# Nanobody variants against a bacterial CBM6 domain-containing protein

Target, a bacterial CBM6 domain-containing protein: MPILSDFVVIQGDVNRRVGDGAILWEKNFPTGGHNGQYGILMLMIKGLTVAQKDVDVKINNKSVGKIFRYEGANANHWFTQIINIGPNILKNNGTNELQIEAVDYVGGGSDHFDDFYLRDVVCFFSQST

Starting nanobody, numbered sequentially along the chain: QVQLQESGGGLVQPGGSLRLSCAASGFTVSDAYMSWVRQAPGEGREWVSSISYLSGRTFYAKSVKGRFTIARDNVKNTLYLLMDSLKSDDTAVYYCAKVDPYDYSFIISWGQGTQVTVSS

Predicted structure:
């Protein structure tokens, strides 16, 4: 039997900064007809370079994966990252909460977060027929 | 129109306590990412504390963690900073700030600030 799928755009192509002054980026998003299986979170990231650790991504207060740091010569480029969402994380029919929290940067002392940008945040999820 | 009015500063001895208030109008405090920022004379602005709008999670600069508490009162539409165990290094003008993570410009709206002076 084919599995139906849908998607929701959580954030369009407008840059959102996470870091100093805006430590937690959070957004509600709906899922409907979801069958409780897995999902995929796609997002574009720029500028996450000097954080002390990779940035945790939570959906409904459960860690689903990490946004990795990139310290190479192309650190100021947008990178698409994909996070697989395990089963029983997304609501079958309801509102989900996505949270992304800035991390202190290496060598910056206390109270300095590595600023980064996100955009094009999309959740894909499987549905019941 | 967004307006923020800080109050509650004053002169206090080391180890003392103060409660700062930020009365907001033109928006609902619980719908915004709100921050306290301070500026000592001759220095840049320093982030102190934040509260998120959806989950109500709180964040503190390491220099104030355990001593300061950010809170909001949605009935009075007011943000608070409860400051305990004050030190001379806490002397600054304290500003309440609205951060809009949905607006690409990240407009910070704040008032004139309230002076906190910690001296013996």
């Amino acid at each position: 039997m084919p599995i139906l799928s849908d998607f929701v755009v959580i954030q369009g192509d407008v840059n959102r900064r996470v870091g100093d002054g805006a430590i937690l980026w959070e957004k509600n998003f709906p899922t409907g007809g979801h069958n409780g299986q897995y999902g995929i979170l796609m997002l574009m990231i720029k500028g996450l370079t000097v954080a002390q650790k990779d940035v945790d991504v939570k959906i409904n207060n459960k860690s689903v994966g990490k946004i990795f740091r990139y310290e190479g010569a192309n650190a100021n480029h947008w990178f698409t990252q994909i996070i697989n969402i395990g089963p029983n994380i997304l609501k079958n029919n309801g509102t989900n909460e996505l949270q992304i929290e800035a991390v202190d940067y290496v060598g910056g002392g206390s109270d300095h977060f590595d600023d980064f940008y996100l955009r094009d945040v999309v959740c894909f999820f499987s549905q019941s027929t | 129109q967004v307006q923020l009015q800080e109050s509650g500063g004053g002169l206090v001895q080391p180890g003392g306590s103060l409660r700062l208030s930020c009365a907001a109008s033109g928006f609902t405090v619980s719908d915004a990412y709100m921050s306290w920022v301070r500026q000592a004379p001759g220095e840049g602005r320093e982030w102190v504390s934040s509260i998120s709008y959806l989950s109500g999670r709180t964040f503190y600069a390491k220099s104030v963690k355990g001593r300061f508490t950010i809170a909001r009162d949605n009935v009075k539409n007011t943000l608070y900073l409860l400051m305990d165990s004050l030190k001379s290094d806490d002397t600054a003008v304290y500003y309440c700030a609205k951060v809009d993570p949905y607006d690409y410009s990240f407009i910070i709206s704040w008032g004139q600030g309230t002076q906190v002076t910690v001296s013996s």

All structures and outcomes are computed rather than measured, with each effect drawn from comparing predicted interfaces.

## Lysine in place of Ser52

Ser52, in the binder's CDR2, hydrogen-bonds to target Glu26. What happens to binding if we go with lysine?

Prediction: It gets much weaker. The variant cannot be placed reliably on the target, perhaps because a long side chain does not fit where the small hydroxyl sits. The starting design remains the reference, meaning the best design so far, on which each variant is built.

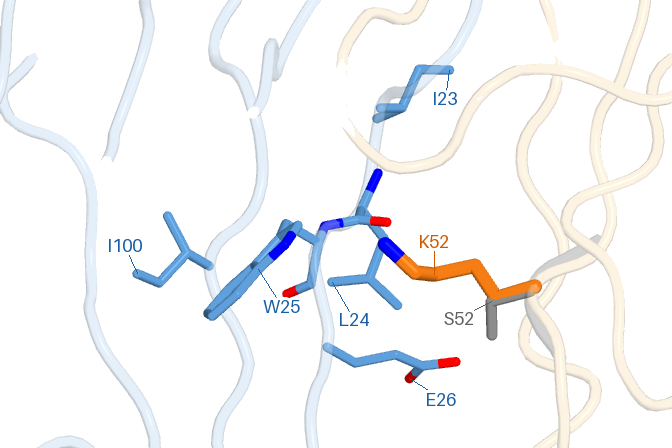
Lysine in place of Ser52, overlaid on the earlier pose, with the old side chain gray, the new one orange and target Ile23, Leu24, Trp25, Glu26 and Ile100 blue. Throughout, dashed lines are the polar contacts of just the one model drawn; the discussion ignores those that don't recur across predictions.

## Glutamate in place of Asp103

Asp103 in CDR3 only grazes target Arg16. Does glutamate favour binding or disfavour it?

Prediction: Favours it strongly, and this variant becomes the reference. Glu103 brushes target Asn15, Arg17 and Tyr117. Binder Trp47 gains contact with target Asp111 and binder Phe106 with target Gly21, while binder Tyr33 loses some packing. These modest shifts do not readily explain so large a gain.

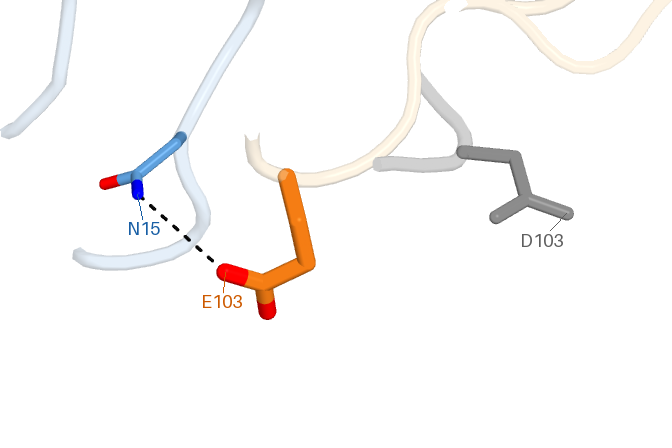
Glutamate in place of Asp103 near target Asn15, with the old binder overlaid on the new pose.

## Leucine in place of Ser52

In CDR2, Ser52 still offers its hydroxyl to target Glu26. Would a leucine variant bind any differently from the reference?

Prediction: Yes, far more weakly. No dependable binding arrangement emerges. Lysine and leucine both add bulk and remove the hydroxyl, suggesting that this position needs a small hydrogen-bond donor.

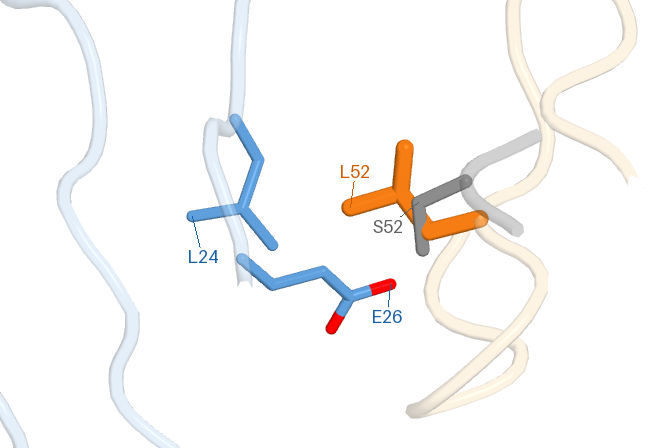
Leucine in place of Ser52, beside target Leu24 and Glu26.

## Asparagine in place of Arg57, aspartate in place of Phe106

Arg57 in CDR2 rests against target Leu24, hydrogen-bonds to Gln99 and forms a salt bridge with Glu101. Phe106 in CDR3 covers target Arg17, Val18, Gly21 and Ala22. What happens to binding with both mutations?

Prediction: It is roughly unchanged, so the reference stays. Asn57 keeps only the contact with target Leu24, and Asp106 trades its packing for a salt bridge to target Arg17. Binder Asp100 also pairs with target Arg16. The new charge pairs may offset the losses.

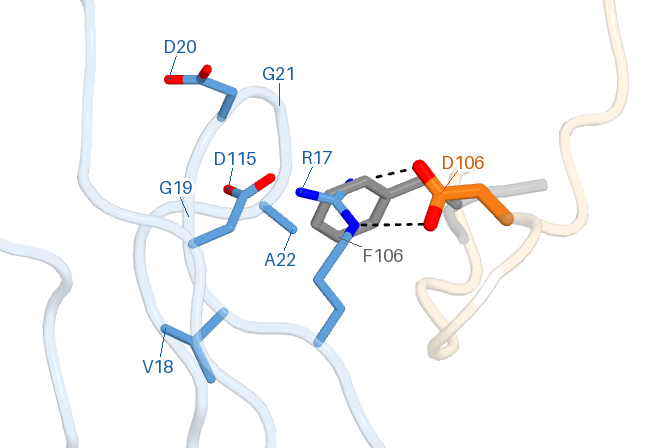
Aspartate in place of Phe106, with target Arg17 through Ala22 and Asp115.

## Alanine in place of Tyr53, valine in place of Tyr102

Tyr53 in CDR2 lies against target Glu26 and hydrogen-bonds with it, while Tyr102 in CDR3 just reaches target Asn15. Do these smaller side chains favour binding or disfavour it?

Prediction: They favour it, and both join the reference. Ala53 keeps a backbone hydrogen bond to target Glu26, and Val102 remains peripheral. Binder Glu103 and Tyr104 gain bonds to the backbone of target Asn15. Less bulk may let CDR3 settle differently, though neither mutation can be credited alone.

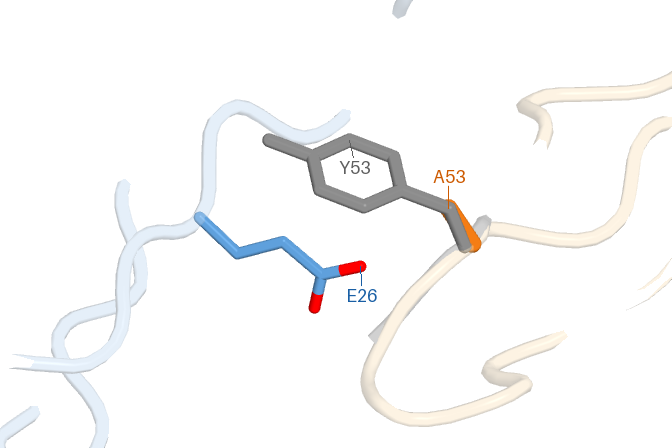
Alanine in place of Tyr53, beside target Glu26.

## Glycine in place of Val102

Val102 in CDR3 makes only glancing contact with target Asn15 and Arg16. Would glycine make the nanobody bind any differently?

Prediction: No, essentially no differently, and valine stays. Gly102 is also peripheral. Binder Glu103 and Tyr104 lose hydrogen bonds to target Asn15, while the Tyr104 backbone gains one to target Arg17. The valine side chain seems to contribute little.

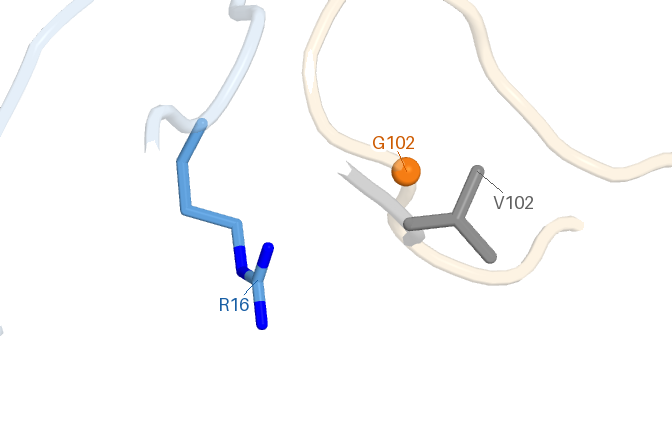
Glycine in place of Val102, near target Arg16.

## Tyrosine in place of Ser55, lysine in place of Phe59

Within CDR2, Ser55 hydrogen-bonds to target Glu26 and Gln99, and Phe59 lies over target Ile23, Leu24 and Glu101. What happens to binding if we make both mutations?

Prediction: It gets much weaker, and no reliable complex is modelled. Tyrosine may crowd a tight polar site, and lysine puts a charge beside hydrophobic residues. Either could be responsible.

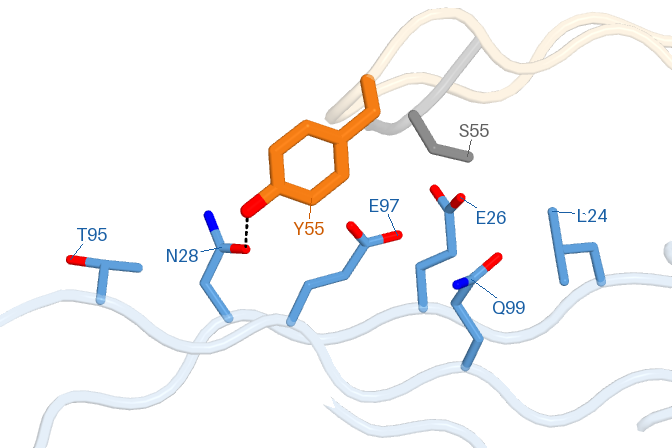
Tyrosine in place of Ser55, with target residues including Leu24, Glu26, Glu97 and Gln99.

## Glycine in place of Ser55

This mutation removes the CDR2 hydroxyl that reaches target Glu26 and Gln99. Does it favour binding or disfavour it?

Prediction: Disfavours it heavily, leaving the binder's placement uncertain. Glycine cannot crowd its neighbours, so the serine's hydrogen bonds probably matter in themselves, although extra loop flexibility could contribute.

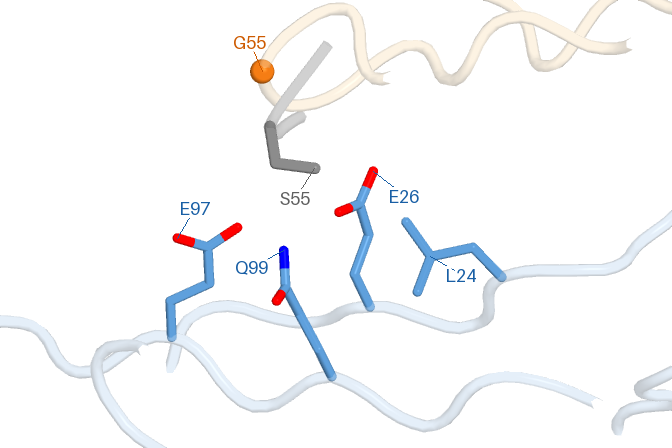
Glycine in place of Ser55, with target Leu24, Glu26, Glu97 and Gln99.

## Glutamine in place of Leu54, valine in place of Phe106

Leu54 in CDR2 leans on target Glu26 and Lys27, and its backbone bonds to that glutamate. Phe106 in CDR3 covers target Arg17, Gly21 and Ala22. Would this variant bind any differently from the reference?

Prediction: Yes, far more weakly. Reduced nonpolar contact in both loops is a plausible cause, but the modelled complex is too uncertain to show it.

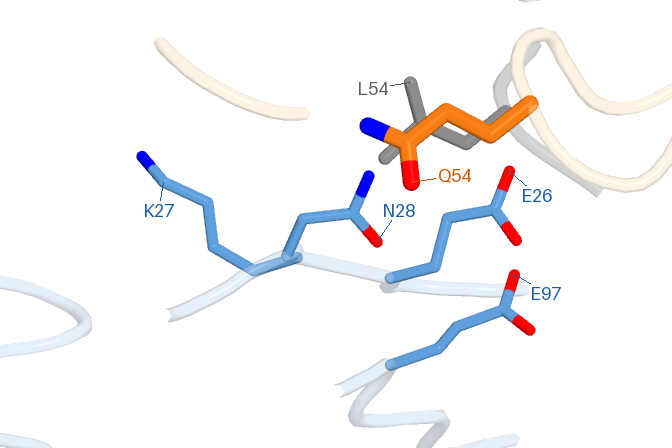
Glutamine in place of Leu54, with target Glu26, Lys27, Asn28 and Glu97.

## Phenylalanine in place of Tyr104, isoleucine in place of Phe106

In CDR3, Tyr104 hydrogen-bonds to target Asn15 and lies against it and Tyr117. Binder Phe106 spans target Arg17, Gly21 and Ala22. What happens to binding if we go with this pair?

Prediction: It gets weaker. Phe104 still touches target Asn15 but loses the hydrogen bonds and the Tyr117 contact, while Ile106 hardly reaches the target. The missing hydroxyl and the missing flat ring may both count.

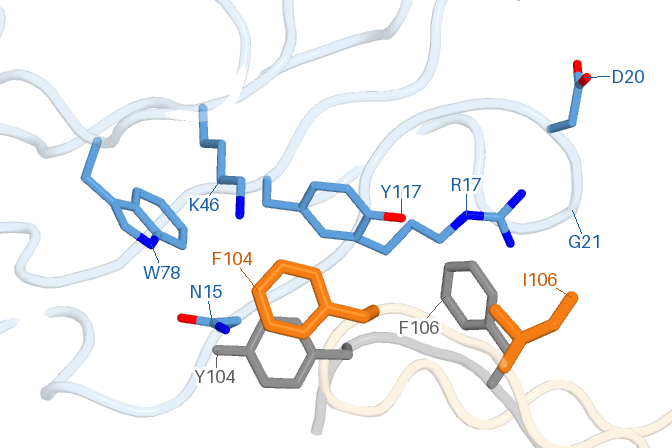
Phenylalanine in place of Tyr104 and isoleucine in place of Phe106, with target residues including Asn15, Arg17, Gly21 and Tyr117.

## Lysine in place of Arg57, tryptophan in place of Phe106

Arg57 in CDR2 contacts target Leu24, Gln99 and Glu101, and Phe106 in CDR3 meets target Arg17, Gly21 and Ala22. Do these mutations favour binding or disfavour it?

Prediction: They favour it, and both enter the reference. Lys57 retains target Leu24 and the Glu101 salt bridge, though it loses Gln99 and sits near the like charge of target Lys58. Trp106 extends the packing to target Val18 and Gly19 and hydrogen-bonds to the Arg17 backbone. Its broad ring and NH donor plausibly suit this glycine-rich loop, but neither mutation is tested alone.

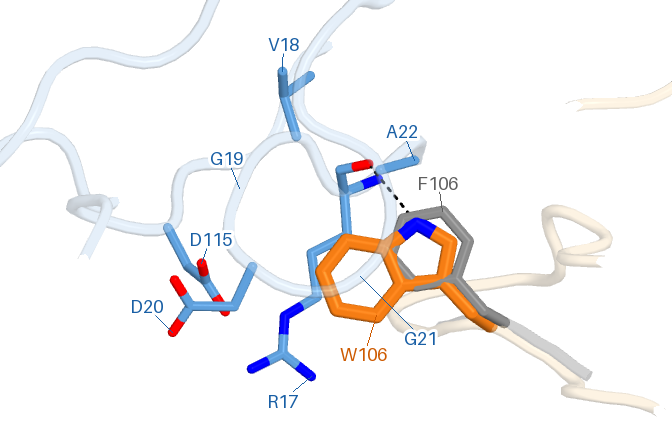
Tryptophan in place of Phe106, with target Arg17 through Ala22 and Asp115.

## Histidine in place of Lys57, glutamine in place of Trp106

Lys57 in CDR2 pairs with target Glu101, and Trp106 in CDR3 covers most of target Arg17 through Ala22. Would replacing both change binding?

Prediction: Yes, it becomes far weaker. His57 keeps target Leu24 but loses the salt bridge. Gln106 hydrogen-bonds to target Arg17 yet rests only on Gly21. Unlike the earlier asparagine and aspartate pair, this one brings no compensating salt bridges, which may explain the difference.

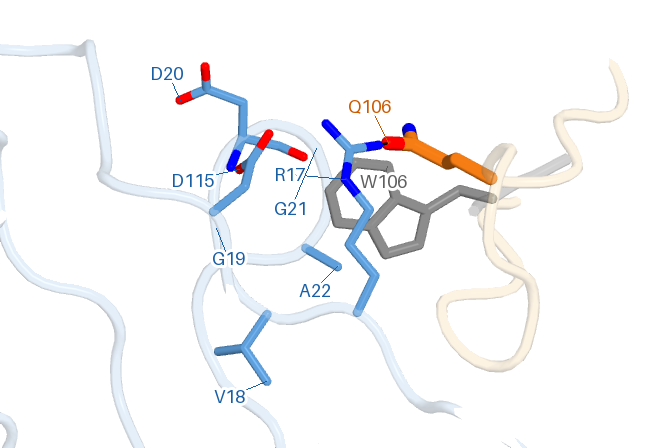
Glutamine in place of Trp106, with target Arg17 through Ala22 and Asp115.

## Threonine in place of Leu54, tyrosine in place of Pro101

Leu54 in CDR2 touches target Glu26 and Lys27, and Pro101 in CDR3 sits against target Arg16. What happens to binding with these two mutations?

Prediction: Nothing much, so the reference stays. Thr54 loses its packing but keeps the backbone bond to target Glu26. Tyr101 adds contacts with target Arg17, Ala22, Trp25 and the Leu24 backbone, while binder Glu103 and Tyr104 lose side-chain bonds to target Asn15. Gains and losses appear to cancel.

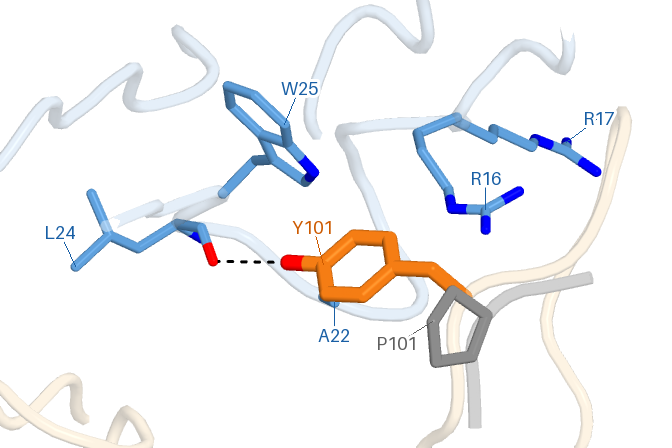
Tyrosine in place of Pro101, with target Arg16, Arg17, Ala22, Leu24 and Trp25.

## Histidine in place of Leu54, tyrosine in place of Lys57

In CDR2, Leu54 meets target Glu26 and Lys27, while Lys57 meets target Leu24 and Glu101. Do two aromatic replacements favour binding or disfavour it?

Prediction: They disfavour it strongly. His54 makes no lasting contact, and Tyr57 touches target Leu24 and Gln99 without a salt bridge. Binder Ser52 and Ala53 also lose their bonds to target Glu26, suggesting that the rings displace the loop.

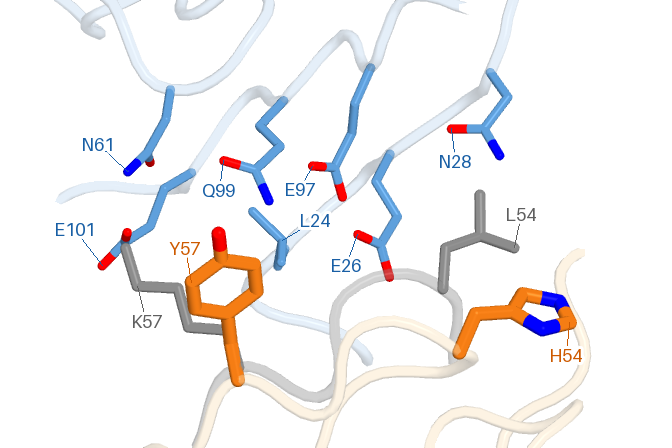
Histidine in place of Leu54 and tyrosine in place of Lys57, with target residues including Leu24, Glu26, Gln99 and Glu101.

## Asparagine in place of both Ser55 and Pro101

Ser55 in CDR2 bonds to target Glu26 and Gln99, and Pro101 in CDR3 touches target Arg16. Would this variant bind any differently from the reference?

Prediction: Yes, far more weakly. Asn55 holds target Gln99 but loses Glu26, and binder Lys57 loses its salt bridge. Asn101 adds hydrogen bonds to target Arg16 and Arg17, apparently too little to offset the disturbance in CDR2.

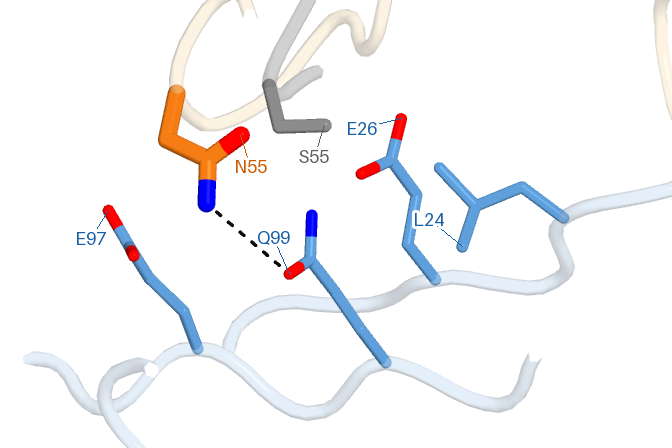
Asparagine in place of Ser55, with target Leu24, Glu26, Glu97 and Gln99.

## Arginine in place of Ser55

Ser55 in CDR2 holds target Glu26 through both backbone and hydroxyl, and also bonds to Gln99. What happens to binding if we go with arginine?

Prediction: It gets weaker. Arg55 keeps the backbone bond, lies along target Asn61, Glu97 and Gln99, and forms a salt bridge with Glu97. These contacts seem to repay only part of the hydroxyl's loss.

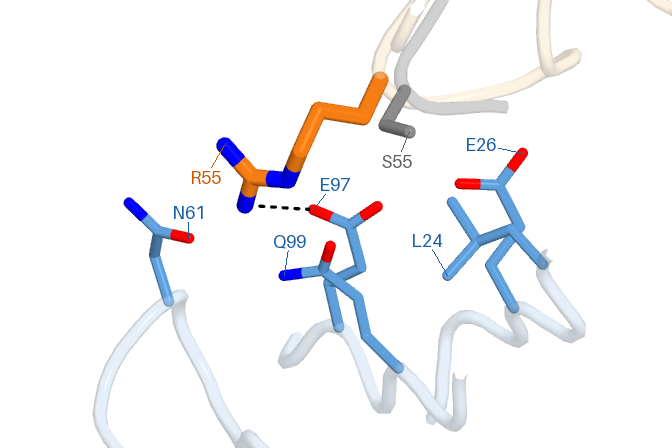
Arginine in place of Ser55, with target Leu24, Glu26, Asn61, Glu97 and Gln99.

## The final design and what the target wants

The best design has glutamate in place of Asp103, alanine in place of Tyr53, valine in place of Tyr102, lysine in place of Arg57 and tryptophan in place of Phe106. It is predicted to bind far better than the start, with a confidently modelled interface.

Final sequence: QVQLQESGGGLVQPGGSLRLSCAASGFTVSDAYMSWVRQAPGEGREWVSSISALSGKTFYAKSVKGRFTIARDNVKNTLYLLMDSLKSDDTAVYYCAKVDPVEYSWIISWGQGTQVTVSS

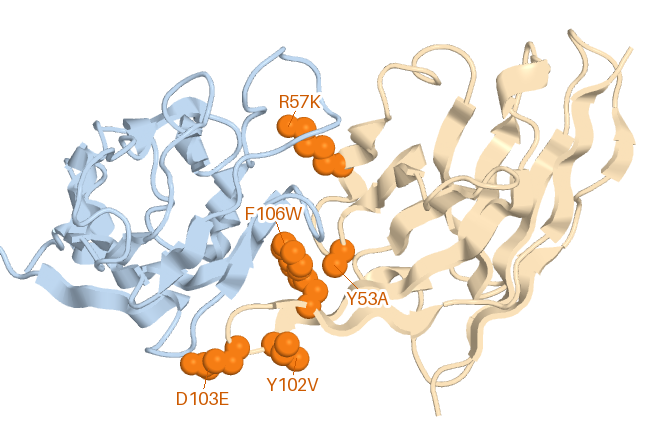
The final complex, with the target pale blue, the binder pale orange and the mutated side chains as orange spheres.

The predictions favour a CDR2 that surrounds target Glu26 with hydrogen bonds, using serines at 52 and 55 and the backbone of 53 to 55. Nearby, the best design keeps hydrophobic Phe59 over target Ile23 and Leu24, and a positive side chain at 57 facing target Glu101.

In CDR3, they favour glutamate over aspartate at 103, a hydrogen-bonding tyrosine at 104 beside target Asn15, and a broad aromatic at 106 over target Arg17 through Ala22. Smaller side chains suffice at binder positions 53 and 102. The preferences at 53, 57, 59, 104 and 106 rest on paired mutations and are less certain.

Above all, the predictions argue against replacing either serine, putting rings at both 54 and 57, or giving up the aromatic at 106 without a compensating interaction.